# Fitting a nanobody to the helices of FliT

How do you hold on to a surface where leucines and other nonpolar side chains lie among acids and bases? Covering the nonpolar groups releases water, but covering a charge is costly unless it finds a partner. That was the problem posed by our target, the flagellar protein FliT from Pseudomonas.

The target sequence was: MTPADDLQRLLDLRVRFEQVLHREAWDDLKAVDSALRELLIDLRRHQPLSKEVLDACRDVQQIHGLALQRCQDECQRLRILMNHSEQPADGPSAYAWVESLR

The binder was a nanobody of 120 residues, and it began as: QVQLQESGGGSVQAGGSLRLSCVASGSTSSINIIDWYRQAPGKQRELVAGIFVMGGTDYGDFVKGRFTISRDNAKNTVYLQMDSLKPEDTAVYYCAALDIRNPDNPRRYWGHGTQVTVSS

Modelled complex:
Amino acid sequence: MTPADDLQRLLDLRVRFEQVLHREAWDDLKAVDSALRELLIDLRRHQPLSKEVLDACRDVQQIHGLALQRCQDECQRLRILMNHSEQPADGPSAYAWVESLR
Amino acid sequence: QVQLQESGGGSVQAGGSLRLSCVASGSTSSINIIDWYRQAPGKQRELVAGIFVMGGTDYGDFVKGRFTISRDNAKNTVYLQMDSLKPEDTAVYYCAALDIRNPDNPRRYWGHGTQVTVSS
């Protein structure tokens, strides 16, 4: 990819991260993160960067951090909920049931 | 479907170390986090450590820096390095994988567990 594409690639990635956040499309986050890493490698080779590219990079890095945090928070929330729901229907017998599965 | 297989459990003296492995297979592209849990007889299952697919980690409070979770993406394997082991760490350790693609019906897959025994 050439320096002429850098700004558009950053703007496209911003939109993709925004869609992950708005749609909670957490399974797409890995692909978008990989695309960002490839772009960052190219940006280091394209130094010096224009002001527009630098500003867009800052924006993408901010939304990238937000998307990662939101996905981790959702995983932690669901982990807690699933741990509670996987408690036995009858509390006192929970340990006996788990032991029988071993 | 996701299958998880733990290994690396065993018996060790207090102060010793073990490294647990969890190998994931099947439809793993949808997995968002892989956790280690432990359960001692008569106790509730508790979170030991988790590793988010994008690299974040967390640990149960009792770990206090003694354990380290890591991942080898090329091998679809998550590791739990356990150092400075204590008798109270004795438990069956389980690997779990969480899939949240459908927020109305999240799925969690469990391994079969591996025994860790720490002697005084």

Every structure and every effect on binding that I describe came from a predictive model, and none from a laboratory test. Numbering runs sequentially along each chain, with no antibody scheme. A script chose the substitutions, all in the binder, and each mutant was built on and compared with the best design so far, the current lead. At first that was the starting design, which the model could not place reliably on FliT.

## The three CDR loops

We began in CDR3 with R101Y and P106K, and the predicted binding was weakened relative to the current lead. The pair moved a positive charge along the loop, added an aromatic ring and removed a rigid proline. Neither design had a trustworthy pose, so contacts could not tell us why.

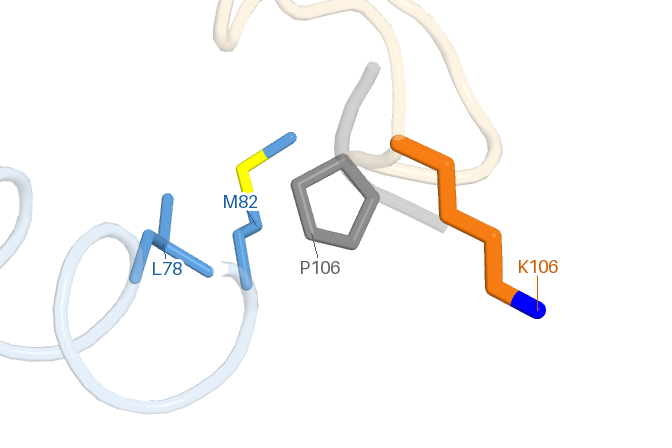
P106K near FliT's L78 and M82, with the old side chain gray, the new one orange and the target's residues blue. The close-ups each come from a single predicted structure, whose polar contacts are dashed; the text goes by what most predictions agree on, which may be fewer bonds.

Against FliT, the mutant with M54V in CDR2 and L98Q in CDR3 was predicted to perform worse than the current lead. Shortening one nonpolar side chain and making another polar may have left less surface to bury, but the placement was still uncertain.

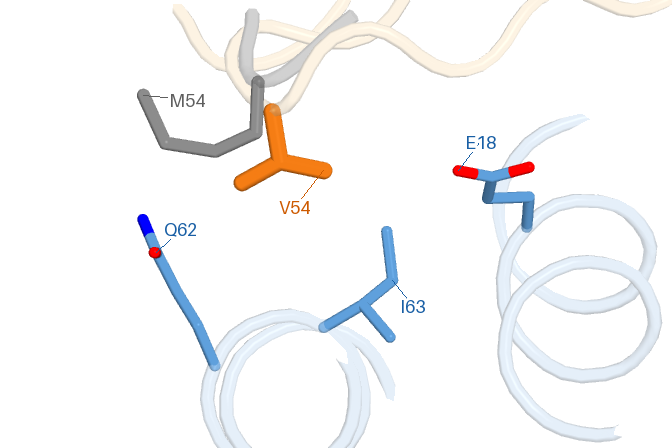
M54V with FliT's E18, Q62 and I63, the old binder laid onto the new pose.

Next came D35Q in CDR1 with F52A and G56T in CDR2, and of the two designs, the better predicted binder was the current lead. An acid, an aromatic ring and a flexible glycine went at once, and with no dependable pose I cannot single one out.

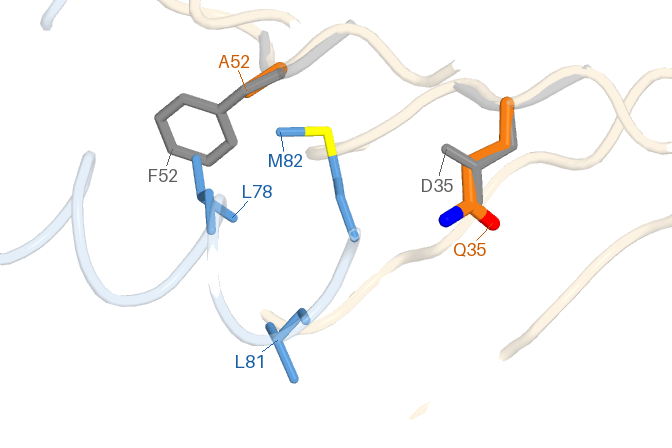
F52A and D35Q with FliT's L78, L81 and M82, the old binder laid onto the new pose.

With I33K alone, in CDR1, the computed binding was weakened. Trading a branched hydrocarbon for a charge suggested a preference for something nonpolar here, although no reliable structure showed it.

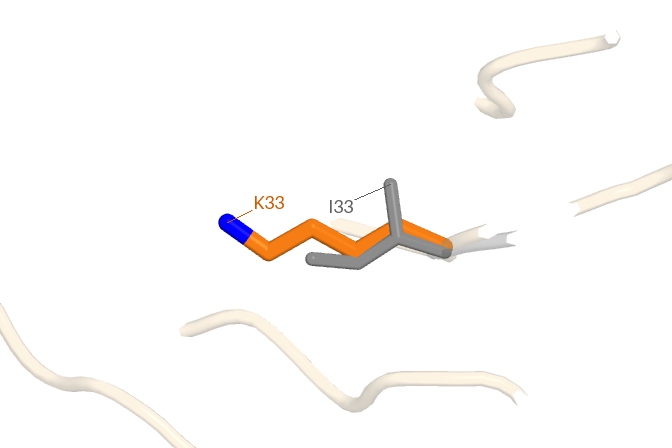
I33K, with the old binder laid onto the new pose and no target residue close enough to draw.

The mutant carrying G56A in CDR2 with R101G and P106T in CDR3 was predicted to do worse against FliT. Gaining a glycine and losing a proline could have loosened CDR3, but the pose remained unresolved. The starting design was still our lead.

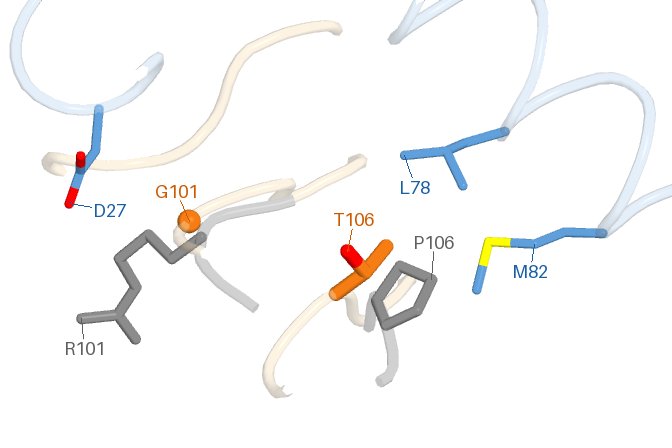
P106T and R101G near FliT's D27, L78 and M82.

## CDR2 and the leucine patch

Between the current lead and the M54Y mutant, the better predicted binder was the mutant. Now there was a credible pose, with the CDR2 tyrosine resting against FliT's L29 and L68. A broad, rigid ring plausibly covered those leucines better than a flexible methionine could. This was a single substitution, so it earned the credit, and it was carried forward.

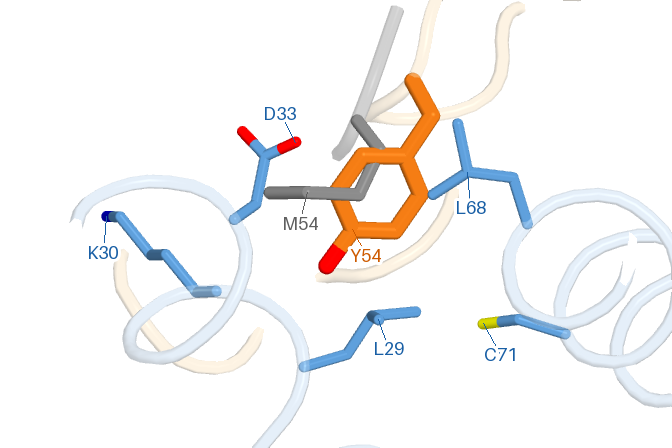
M54Y among FliT's L29, K30, D33, L68 and C71.

For S29G in CDR1, Y54E in CDR2 and R107E in CDR3, the prediction was weakened binding. The model could no longer settle on a pose. The binder's S29 and R107 had only grazed FliT's K30 and M82, respectively, whereas its Y54 had lain against the leucines. I suspect the carboxylate at that nonpolar patch, though it was not tested alone.

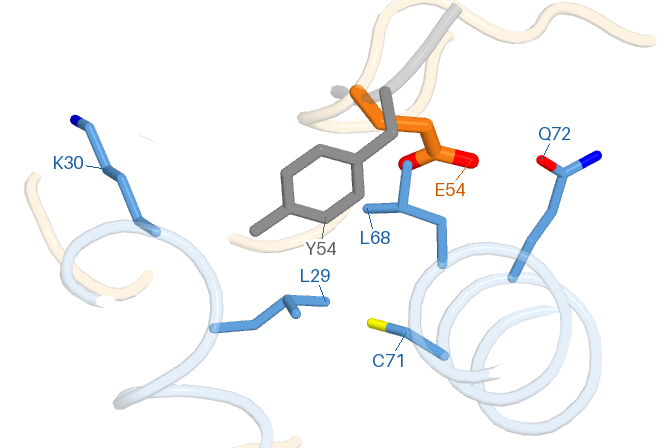
Y54E with FliT's L29, K30, L68, C71 and Q72.

## CDR3, CDR1 and their charged neighbors

Against FliT, the mutant with R101K and P103R, both in CDR3, was predicted to outperform the current lead. The binder's R101 had leaned on FliT's D27, and the lysine instead made a backbone-to-backbone hydrogen bond with it. P103 had made no lasting contact, while the arginine brushed FliT's E24, E74 and R77. A positive charge near those glutamates may have helped, although the binder's R108 lost its hydrogen bond to the backbone of FliT's M82. Both substitutions were kept.

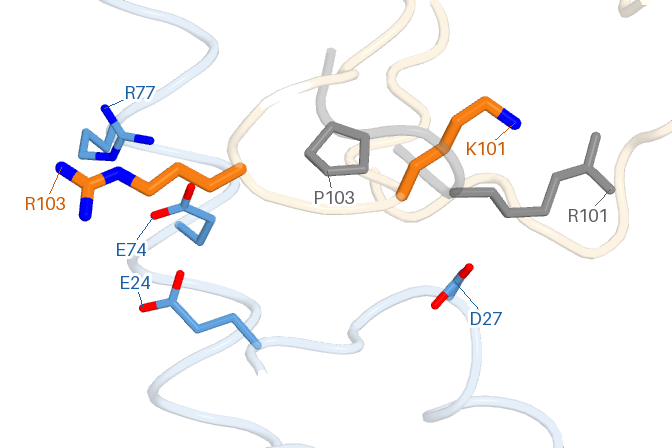
R101K and P103R with FliT's E24, D27, E74 and R77.

Then came I33L in CDR1 with D58T in CDR2, and the better predicted binder of the two was the mutant. Isoleucine had touched FliT's C75, and leucine reached R79 as well, whose long stem offers nonpolar surface. Threonine gave up the aspartate's salt bridge to that arginine and only skimmed it and FliT's Q76. Elsewhere, the binder's R103 settled against FliT's E24, and its K101 lost the backbone bond to D27. Better packing may have outweighed those losses, and the pair went forward together.

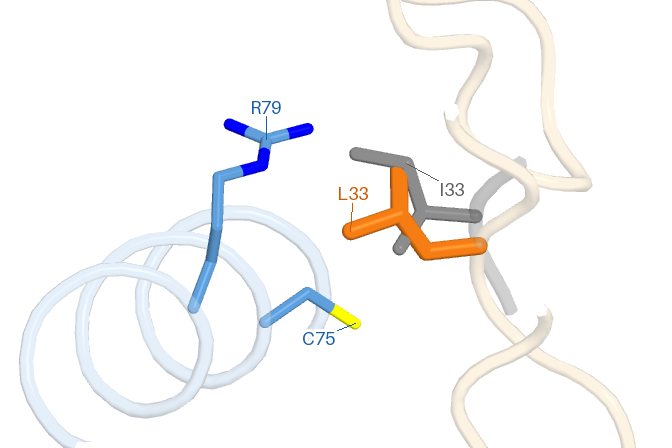
I33L beside FliT's C75 and R79.

With L33V and R103P, predicted binding was greatly weakened. The shorter valine kept FliT's C75 but no longer reached R79. The binder's R103 had both lain against FliT's E24 and formed a salt bridge with it, whereas proline made only glancing contacts there and with FliT's E74, L78 and R102. The binder's K101 gained packing against FliT's D27, evidently too little to compensate. Either loss could have mattered.

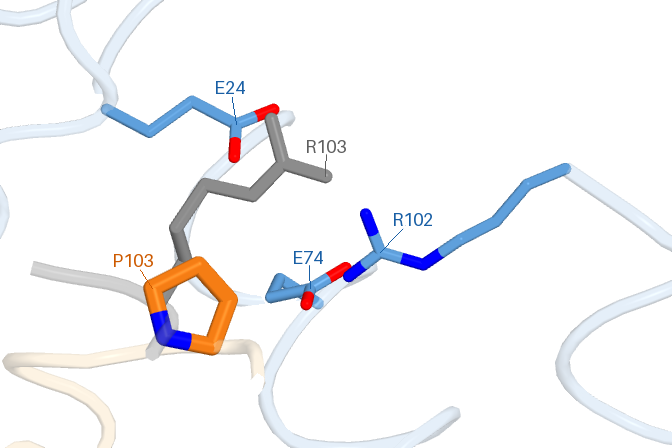
R103P with FliT's E24, E74 and R102.

## Around the tryptophan and cysteines of FliT

The mutant with N32Q in CDR1 and I100L in CDR3 was predicted to perform about on par with the current lead. Asparagine had touched FliT's C75, and the longer glutamine added C71 and a hydrogen bond to the backbone of W26. At the binder's position 100, however, isoleucine had covered FliT's W26, C75 and L78, and leucine kept only W26. Gain and loss may have cancelled, and the lead stayed as it was.

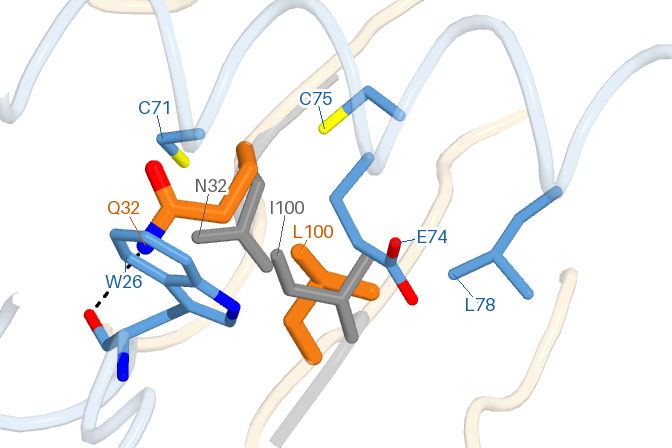
I100L and N32Q with FliT's W26, C71, E74, C75 and L78.

When N32Q came with V53R in CDR2 and P106A in CDR3, the better predicted binder was the mutant. Glutamine made the same new contacts, and the binder's K101 now lay against FliT's D27, with backbone hydrogen bonds to it and W26. The other changes looked unhelpful. Where valine had made no steady contact, arginine put a positive charge near FliT's K30, and alanine barely reached FliT's L78 and M82, which proline had covered. The added hydrogen bonds were a plausible explanation, but no substitution was isolated, and all three were carried forward.

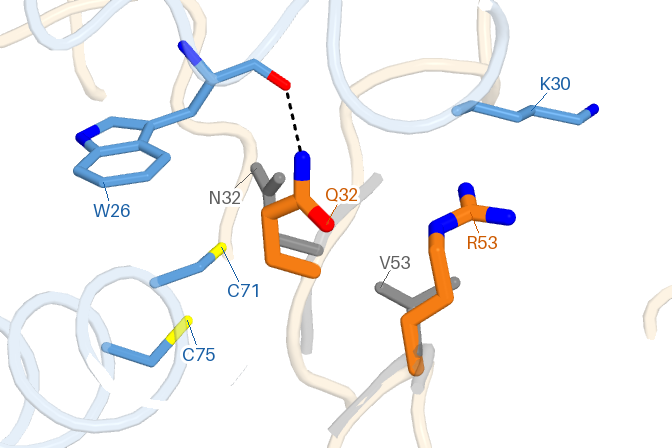
N32Q and V53R with FliT's W26, K30, C71 and C75.

For Y54W with I100L, the computed binding was improved relative to the current lead. Tryptophan kept tyrosine's contacts with FliT's L29 and L68 and spread onto K30, D33 and C71, consistent with a patch that suited a broad ring. Leucine this time held FliT's W26 and L78, exchanging C75 for E74, and the binder's T58 came to rest against FliT's R79. The larger ring was the tempting explanation, but the two arrived together and both were kept.

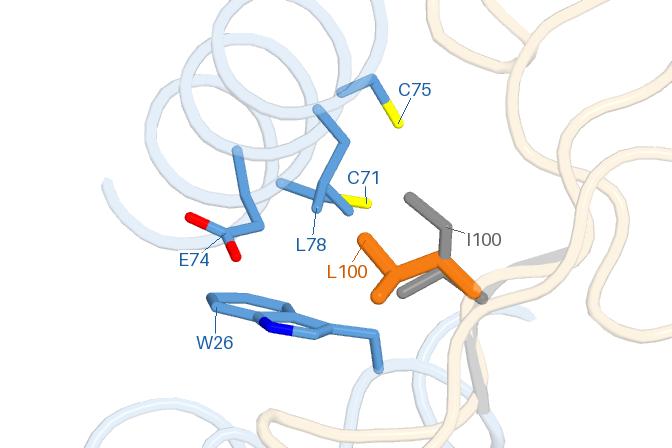
I100L with FliT's W26, C71, E74, C75 and L78.

## Around the arginine on the FliT helix

Against FliT, the D35S mutant was predicted to perform far worse than the current lead. This CDR1 aspartate had formed a salt bridge with FliT's R79. Serine, short and neutral, merely brushed FliT's M82, and the binder adopted a different pose. I infer that this charge pair helped fix its orientation.

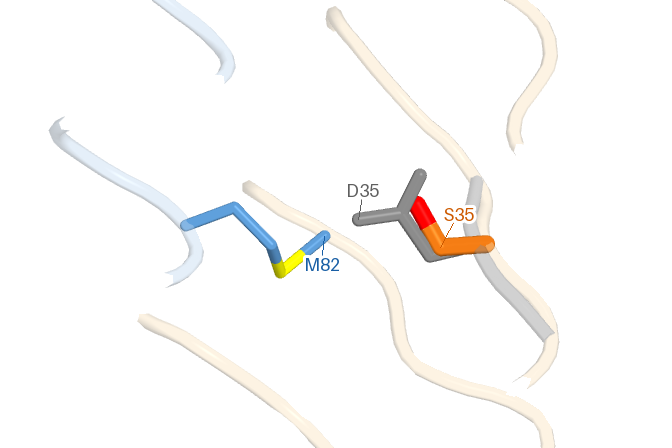
D35S with FliT's M82, the old binder laid onto the new pose.

Between the current lead and L33Y, the better predicted binder was the lead, by a wide margin. Leucine had fitted against FliT's C75 and R79, and with tyrosine no reliable pose remained. The ring was probably too bulky, so what suited the binder's position 54 did not transfer here.

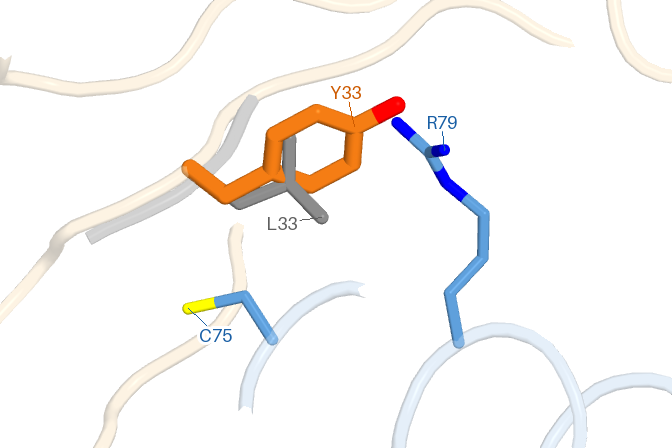
L33Y with FliT's C75 and R79, the mutant laid onto the earlier design's pose.

With F52Y, T58G and R103D, the predicted binding was much weakened. The binder's F52 had lain across FliT's Q72, C75 and Q76, its T58 had touched and hydrogen-bonded to R79, and its R103 had paired with E24. The mutant could not be placed with confidence. A hydroxyl in a tight space, a missing side chain or an acid facing an acid could each have contributed.

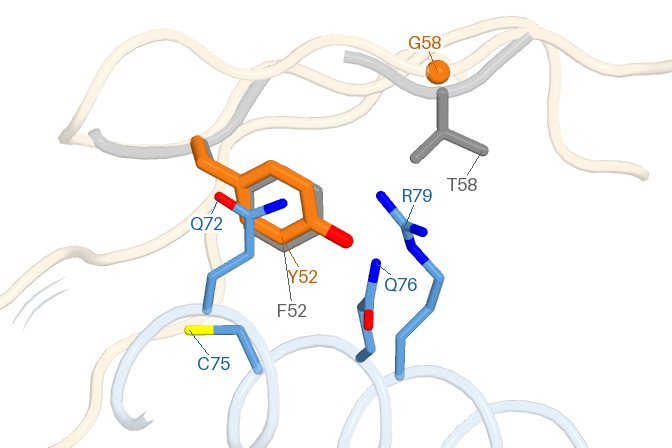
F52Y and T58G with FliT's Q72, C75, Q76 and R79, the mutant laid onto the earlier design's pose.

The L33E and L100M mutant was predicted to do worse against FliT than the current lead. Glutamate replaced leucine's packing against FliT's C75 and R79 with a salt bridge to R79. Methionine kept FliT's W26, E74 and L78 and added C71 and C75. Meanwhile, the binder's T58 lost its hold on R79, and its F52 shifted from FliT's Q76 to C71. The new contacts apparently did not repay the lost ones, perhaps because the binder's D35 already offered that arginine a partner.

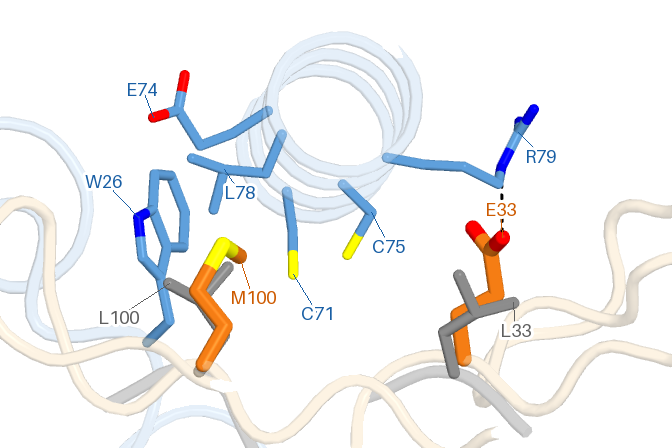
L100M and L33E with FliT's W26, C71, E74, C75, L78 and R79.

## The whole interface

The best design overall was the lead established by Y54W and I100L. It differed from the start by N32Q, I33L, V53R, M54W, D58T, I100L, R101K, P103R and P106A, and it was predicted to bind far better, with a confidently modelled interface.

Its sequence was: QVQLQESGGGSVQAGGSLRLSCVASGSTSSIQLIDWYRQAPGKQRELVAGIFRWGGTTYGDFVKGRFTISRDNAKNTVYLQMDSLKPEDTAVYYCAALDLKNRDNARRYWGHGTQVTVSS

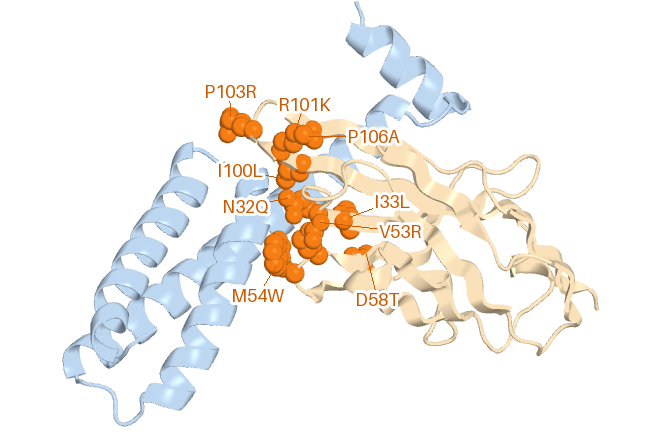
The final complex, with FliT pale blue, the binder pale orange and the side chains that differ from the start as orange spheres.

So what did FliT want? The predictions favored a broad aromatic ring at the binder's position 54, over FliT's L29 and L68, leucine at 33, against C75 and R79, and aspartate at 35, paired with R79. Single substitutions supported the importance of each of these positions.

The rest of the evidence came from combinations and modelled contacts. The binder's F52, L98 and L100 supplied nonpolar cover along FliT's helix from Q72 to M82, with L100 also reaching W26. Its Q32 and K101 hydrogen-bonded to the target's backbone around W26, and its T58 to R79. Its arginines at 103 and 108 paired with FliT's E24 and E86, while its framework residues Y37 and L47 met N83 and R79.

The predictions argued against removing the acid at the binder's position 35, or putting a charge or a bulky ring at 33. Less directly, they disfavored a small or acidic residue at 54 and the loss of arginine at 103. Above all, they favored nonpolar side chains sized to their patches, with complementary charges beside them.